# Mutating an antibody against a Gigaspora MD-2-related protein

The starting design is an antibody Fv resting on strands and loops of a Gigaspora MD-2-related lipid-recognition domain-containing protein. All structures and outcomes here are computed predictions, untested by experiment.

Target: MLYMANANDPFIPCEDGTLMNSVFWDPDPLGGPGSSVSFNILQRFDNPTAEATLEFAFLDANSKHTSGVTYNLIPNTTNINFTYPMLVPQFLPPQYIVQVQVVEAEGIGDPVVLCCVRFPRFG

Starting design: VH: QVQLVESGGGVVQPGRSLRLSCAASGFTLSDIATHWVRQAPGKGLEWVAVIRYDESKKYYADSVKGRFTISRDNSKNTLYLQMNSLRAEDTAVYYCARESQVFGARVLAFDIWGQGTMVTVSS VL: DIQMTQSPSTLSASVGDRVTITCRASQSVYDELAWYQQKPGKAPKLLIYKASTLQSGVPLRFSGSGSGTEFTLTISSLQPDDFATYYCQQYYSGLTFGQGTKVEIK

Predicted starting complex, target first:
Amino acid sequence: MLYMANANDPFIPCEDGTLMNSVFWDPDPLGGPGSSVSFNILQRFDNPTAEATLEFAFLDANSKHTSGVTYNLIPNTTNINFTYPMLVPQFLPPQYIVQVQVVEAEGIGDPVVLCCVRFPRFG
Amino acid sequence: QVQLVESGGGVVQPGRSLRLSCAASGFTLSDIATHWVRQAPGKGLEWVAVIRYDESKKYYADSVKGRFTISRDNSKNTLYLQMNSLRAEDTAVYYCARESQVFGARVLAFDIWGQGTMVTVSS
Amino acid sequence: DIQMTQSPSTLSASVGDRVTITCRASQSVYDELAWYQQKPGKAPKLLIYKASTLQSGVPLRFSGSGSGTEFTLTISSLQPDDFATYYCQQYYSGLTFGQGTKVEIK
């Protein structure tokens, strides 16, 4: 059962991966450059993950990546229920997209997007 | 003391073969992925190959794929690079390099390097 | 493949100078970027991984910043031991190195 992202509407699906269950961050809109933000992630996987990463990207209005960070997941993860602290990028454009995804990559092979969600902030 | 020592370099003619060895001490090659990285004289670094913890997972740079084979002998704690059909552009110092061990992060950067072994391919 | 382009290719500086080297990726590598120092005849030495995390034993005058496609290595006050060639390396998709930046005595 997929859980719809909430509290940080509007959101849209990504090109690959299933929609993430729950992504929430505070503050929304993001604060000024270098300020703190916390991402709360709730995600269930039908199959345990292998070598997977949680990836946070800040895209411009044309969906180009401008910045991002990754976090490694423990092998055999079936659930994420955790808060991820980070800093707002130094050069966040006035119109941006927050993208959160989980990607599985075995060694140096091609990555597979397991789940993903985007949150446009154009206004 | 963690150490990597390469050997087996030399001068060979194009089309010939050479096998490089990388002896590891202070850690077990089956526990920490170790790569081959090369550097042509006066040039930058180029990743060549890796064998993962599961010996069936081997990955190669496109420039050497089909000509080079990476392998590991766990009883000797030694990594090998079999280089067939050598070309002039394979002339380089060959390093073995150990992946960094960072809890909670996927880091495919190299914290331990050998001294390198020189391979010269010339007629 | 993700191409990594460093600038400048060569940099002349004096002891005490603040030195800045940049690395640009052809597509996002998030924060999965490392910096190395290499002296002639020696193997590379890891300085920074995860864009900004200092490797154990590396002097605090070295720092890294950036994410996505643009990254910077900074040496806050250049020391005689810092004249070397510096390489960035991405490890998000494949493993590719920048072409290097040589830091020379002015």

Numbering is sequential along each chain. Antibody residues are marked heavy or light; all others are the target's. Light Y30 lies across the strands around E55 and T70, while light D31, E32 and K50 hydrogen-bond to T70. Heavy W47, heavy Y59 and light L95 gather around the loop residue I108.

## Candidate 1

Q: What follows from heavy V to S at position 50, heavy R to L at 106 and light Y to I at 30? Only the tyrosine has substantial contacts, including a hydrogen bond to Q101.

A: Predicted binding is much weaker, with no reliable pose. Losing the ring's broad contact may contribute.

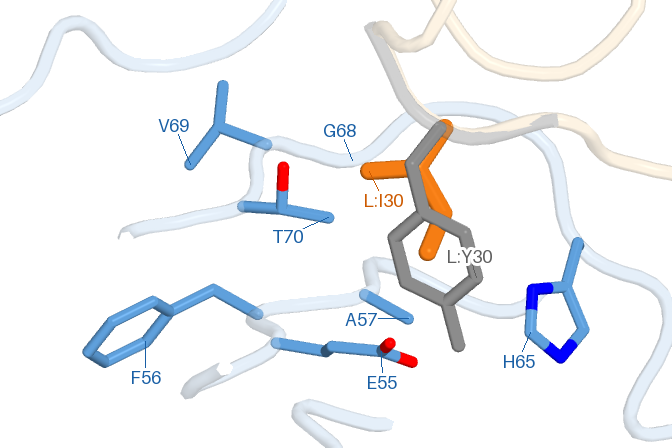
Light Y to I at position 30, overlaid on the earlier pose near E55 and H65, with old side chain gray, new orange and target blue. Each close-up shows one of several predicted models, with close polar atoms joined by dashes; the description keeps to bonds found in a majority of the models.

## Candidate 2

Q: Light E32 hydrogen-bonds to T70, heavy A105 grazes N72 and light G94 grazes I108. What about light E to D at position 32, heavy A to L at 105 and light G to S at 94?

A: The predicted effect is strongly negative, and placement is uncertain. The shorter acid may miss T70, or added bulk may crowd the interface.

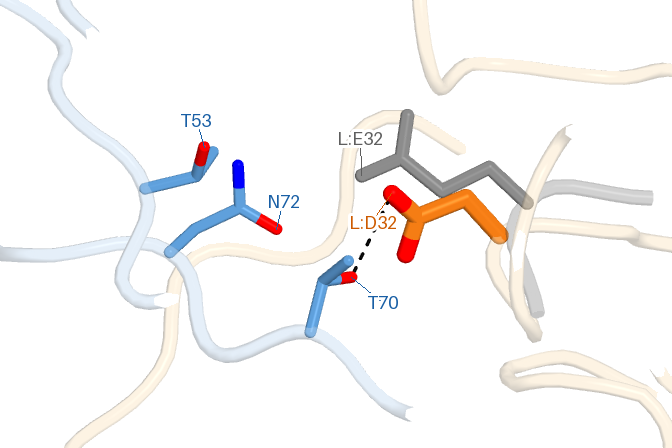
Light E to D at position 32, with T53, T70 and N72.

## Candidate 3

Q: Heavy K57 salt-bridges E106, while light Y30 and D31 contact V69 and T70. How do heavy K to F at position 57, light Y to L at 30 and light D to N at 31 fare?

A: They are predicted to destabilize the complex greatly, leaving no dependable pose. Phenylalanine and leucine cannot replace the polar bonds, which probably matters.

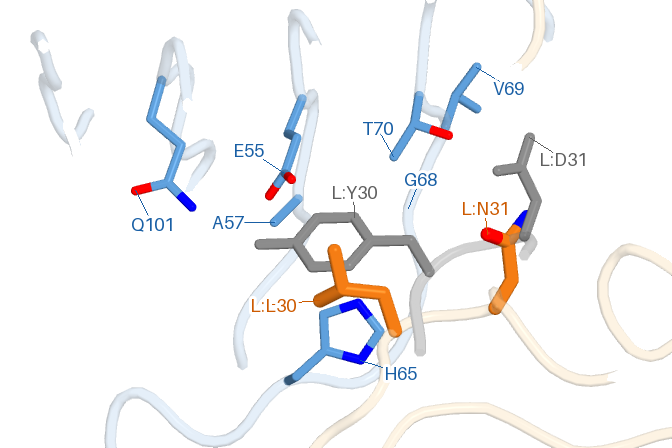
Light Y to L at position 30 and D to N at 31, with V69 and T70.

## Candidate 4

Q: Heavy K57 pairs with E106, heavy G104 brushes N72 and light K50 hydrogen-bonds to T70. What comes of heavy K to W at position 57, heavy G to A at 104 and light K to R at 50?

A: Predicted binding is far weaker, and the arrangement unresolved. Removing the salt bridge is one possible cause.

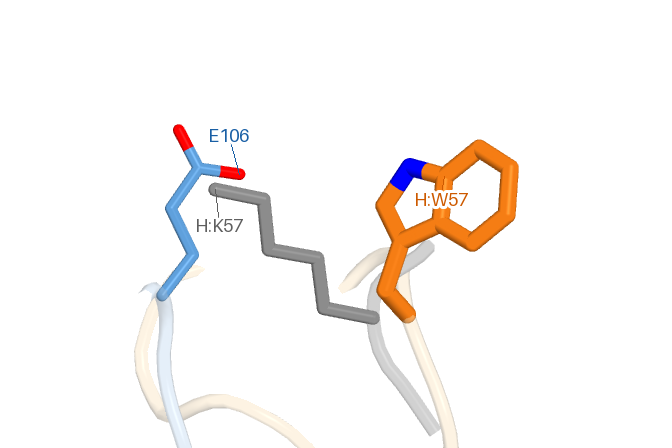
Heavy K to W at position 57, overlaid on the earlier pose beside E106.

## Candidate 5

Q: Light S28, D31 and Y92 hydrogen-bond to H65, T70 and E55 respectively; heavy R106 skims G107. What happens with light S to N at position 28, D to A at 31 and Y to N at 92, plus heavy R to I at 106?

A: The predicted effect is sharply negative, with no trustworthy pose. Disturbing several polar anchors together is probably costly.

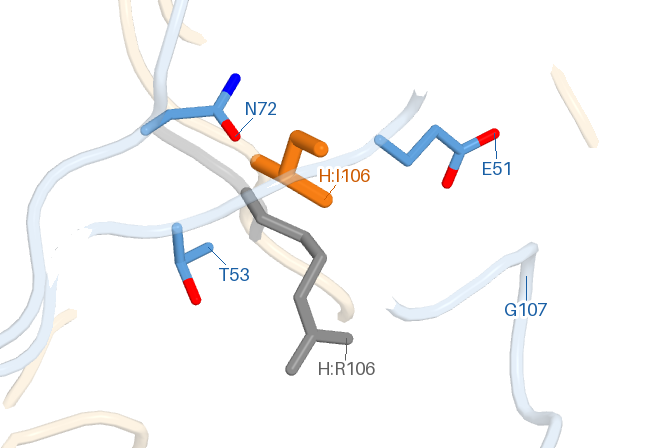
Heavy R to I at position 106, overlaid on the earlier pose near N72 and G107.

## Candidate 6

Q: Light Y92 hydrogen-bonds to E55; heavy G104 and A105 graze N72. What about light Y to R at position 92, heavy G to N at 104 and heavy A to V at 105?

A: Predicted binding is stronger, making this the best design so far. Light R92 salt-bridges E55, heavy R106 bonds to the G107 backbone and heavy L108 meets I108, though light E32 loses its T70 bond. Charge pairing plausibly helps, but no mutation is tested alone.

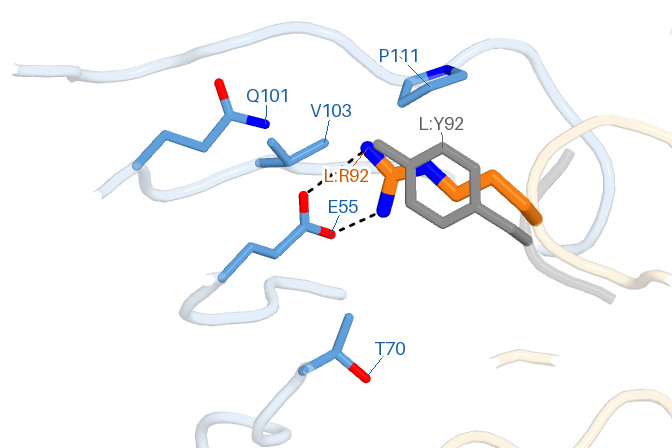
Light Y to R at position 92, with E55 and P111.

## Candidate 7

Q: Heavy R52 and F103 lack steady contacts, heavy V105 brushes N72 and light Y30 covers the strands. What follows from heavy R to Y at position 52, F to E at 103 and V to A at 105, plus light Y to H at 30?

A: The set is predicted to stabilize the complex and is carried forward. Heavy Y52 lies against G107 and I108, bonding to the latter's backbone, and light H30 hydrogen-bonds to E55. These gains may outweigh the T70 backbone bonds that light D31 and K50 lose.

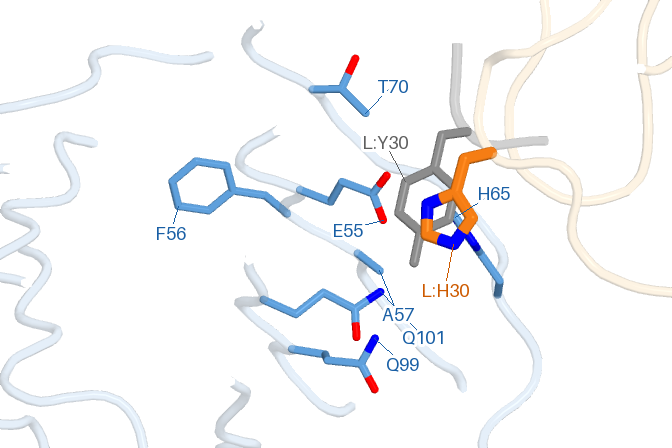
Light Y to H at position 30, with E55 and H65.

## Candidate 8

Q: Heavy Y52, Y59 and R106 hold the loop at G107 and I108. How do heavy Y to F at position 52, Y to T at 59 and R to K at 106 fare?

A: Predicted binding is much weaker, without a credible pose. Even conservative swaps remove hydrogen-bonding groups, here hydroxyl and guanidinium, that this loop may need.

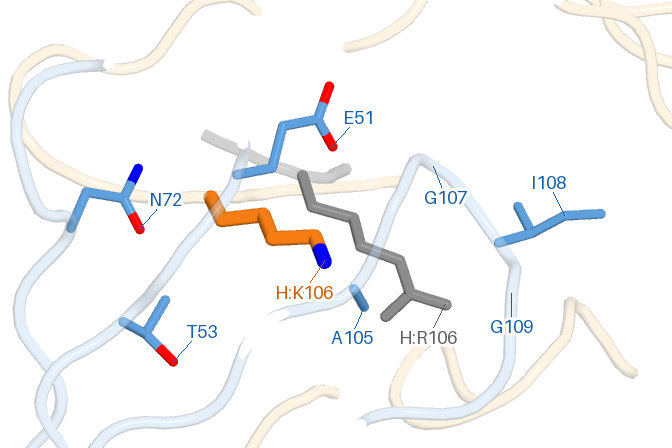
Heavy R to K at position 106, with the target's A105 and G107.

## Candidate 9

Q: Heavy Y52 bonds to I108, the heavy N104 backbone to N72 and light H30 to E55. What comes of reverting heavy Y to R at position 52, heavy N to G at 104 and light H to Y at 30?

A: The predicted effect is negative. Light Y30 bonds to Q101 and the T70 backbone bonds return, but heavy R52 merely grazes E106. Strand contacts apparently cannot offset the looser hold on I108.

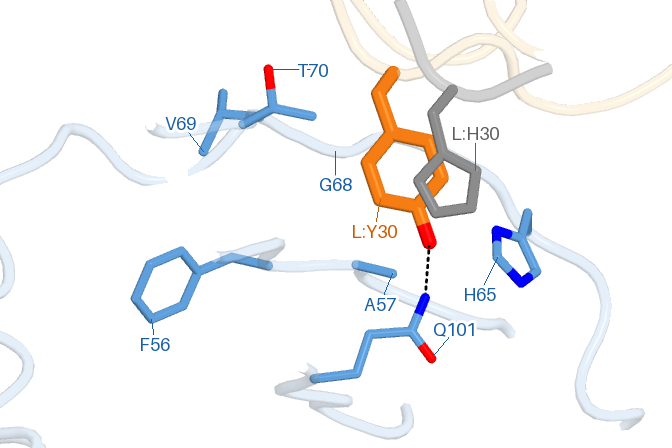
Light H to Y at position 30, with H65 and Q101.

## Candidate 10

Q: Light D31 hydrogen-bonds to T70; heavy Y53 and Q101 make no lasting contact. What about light D to E at position 31, heavy Y to K at 53 and heavy Q to E at 101?

A: The predicted effect is positive, and all three are kept. Light E31 adds contact with V69 and the T70 backbone, while light K50 loses its T70 bond. Longer reach may help, although the heavy mutations could act indirectly.

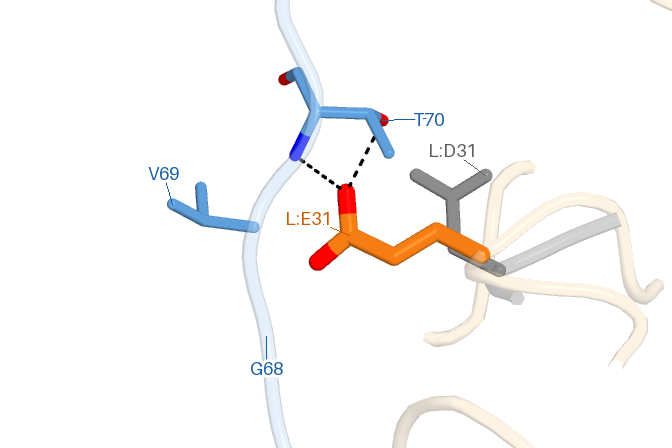
Light D to E at position 31, with V69 and T70.

## Candidate 11

Q: Heavy Y52, heavy R106 and light E31 bond to the backbones of I108, G107 and T70. What happens with heavy Y to Q at position 52, heavy R to K at 106 and light E to Q at 31?

A: They are predicted to destabilize the complex severely, and no clear pose emerges. Polarity alone seems insufficient; shape and charge probably matter too.

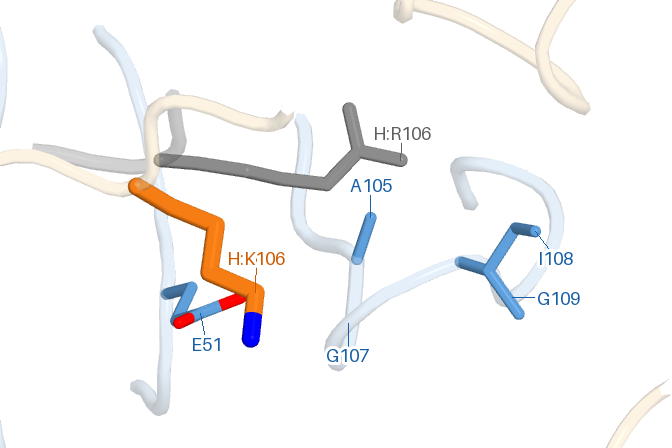
Heavy R to K at position 106, overlaid on the earlier pose near E51 and G107.

## Candidate 12

Q: Heavy A105 skims N72; heavy L108 and light L95 press against I108. What follows from heavy A to Q at position 105, heavy L to P at 108 and light L to I at 95?

A: Predicted binding is far weaker, and the pose shifts. Heavy Q105 meets Y71 and N72, but both leucine replacements lose contact and heavy Y52 loses its hydrogen bond. The pocket around I108 seems to depend on exact shape.

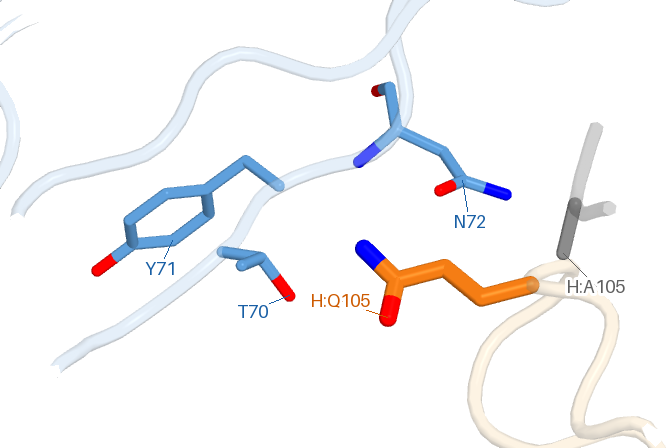
Heavy A to Q at position 105, with Y71 and N72.

## Candidate 13

Q: Heavy N104 touches P75, while light H30 and E31 bond to E55 and T70. How do heavy N to G at position 104, light H to Y at 30 and light E to D at 31 fare?

A: The predicted effect is strongly negative. Light Y30 bonds to Q101 instead of E55, light D31 misses the T70 backbone and heavy G104 leaves P75. These losses may add up, despite new bonds to N72.

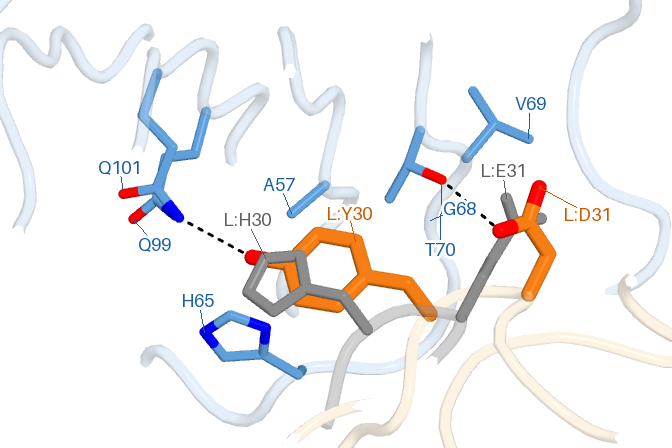
Light H to Y at position 30 and E to D at 31, with T70 and Q101.

## Candidate 14

Q: Heavy N104 touches P75, heavy A105 brushes N72, and light S28 and H30 bond to H65 and E55. What about heavy N to Y at position 104 and A to T at 105, plus light S to H at 28 and H to L at 30?

A: Predicted binding is much weaker. Heavy Y104 meets I74 and light H28 keeps the H65 bond. Light L30 covers E55 without a hydrogen bond, a likely penalty beside a charged group.

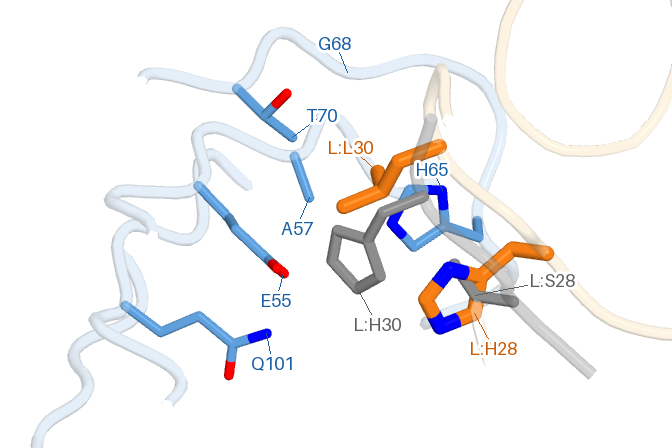
Light H to L at position 30 and S to H at 28, with E55 and H65.

## Candidate 15

Q: Heavy Y52 and Y59 flank I108; light E31 and S93 bond to T70 and D110. What comes of heavy Y to S at position 52 and Y to V at 59, plus light E to L at 31 and S to R at 93?

A: The set is predicted to destabilize the complex greatly. Light R93 salt-bridges D110 and heavy V59 still reaches I108, but heavy S52 loses contact and light L31 only grazes the strand. The lost anchors probably outweigh the new charge pair.

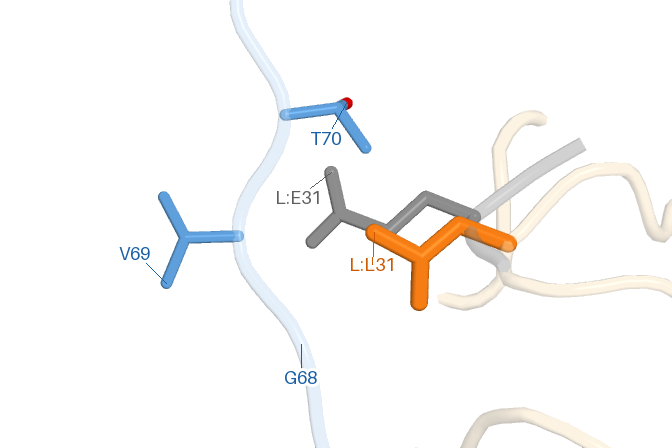
Light E to L at position 31, with G68, V69 and T70.

## Candidate 16

Q: Heavy Y52 holds I108, heavy N104 touches P75 and light R92 pairs with E55. What happens with heavy Y to R at position 52, heavy N to S at 104 and light R to Y at 92?

A: The predicted effect is sharply negative, with no convincing pose. Weakening both loop and strand anchors is a plausible explanation.

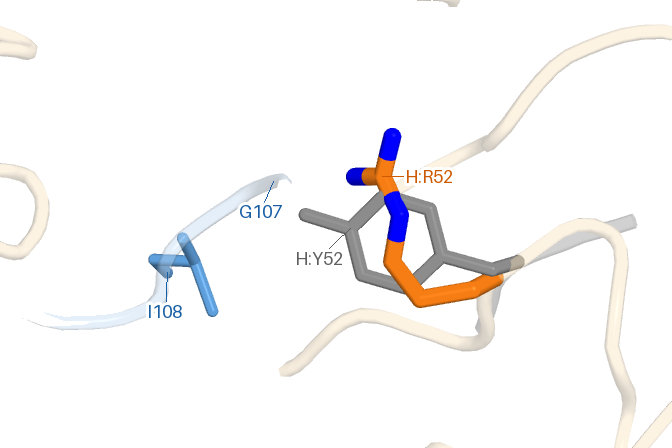
Heavy Y to R at position 52, overlaid on the earlier pose near G107 and I108.

## What this target wants

Candidate 10 is best overall, with predicted binding far stronger than at the start.

Final design: VH: QVQLVESGGGVVQPGRSLRLSCAASGFTLSDIATHWVRQAPGKGLEWVAVIYKDESKKYYADSVKGRFTISRDNSKNTLYLQMNSLRAEDTAVYYCARESEVENARVLAFDIWGQGTMVTVSS VL: DIQMTQSPSTLSASVGDRVTITCRASQSVHEELAWYQQKPGKAPKLLIYKASTLQSGVPLRFSGSGSGTEFTLTISSLQPDDFATYYCQQYRSGLTFGQGTKVEIK

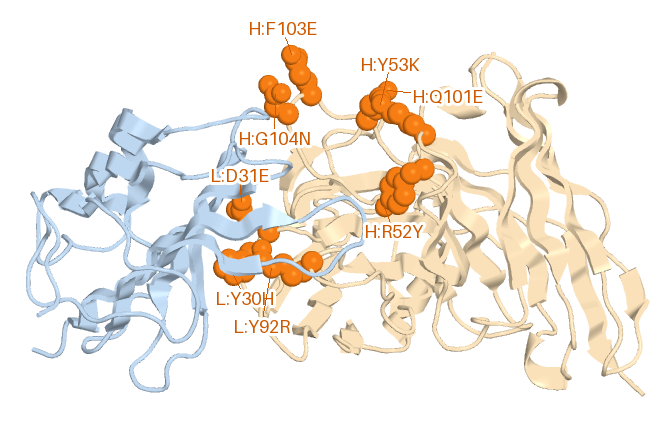
The final complex, target pale blue and binder pale orange, with side chains that differ from the start as orange spheres.

The predictions favor enclosing I108 in aromatic and aliphatic side chains: heavy W47, V50, Y52, Y59 and L108, with light L95. Heavy Y52 and R106 also hydrogen-bond to that loop's backbone.

Around the strands they favor polar partners: light H30 and positively charged light R92 for E55, the long acid light E31 for T70, and light S28 and S67 for H65.

Because mutations come in groups, individual roles remain inferences. Still, the predictions disfavor sets that put aliphatic residues at light 30 or 31, replace heavy Y52, K57 or R106, or reshape the leucines around the target's I108.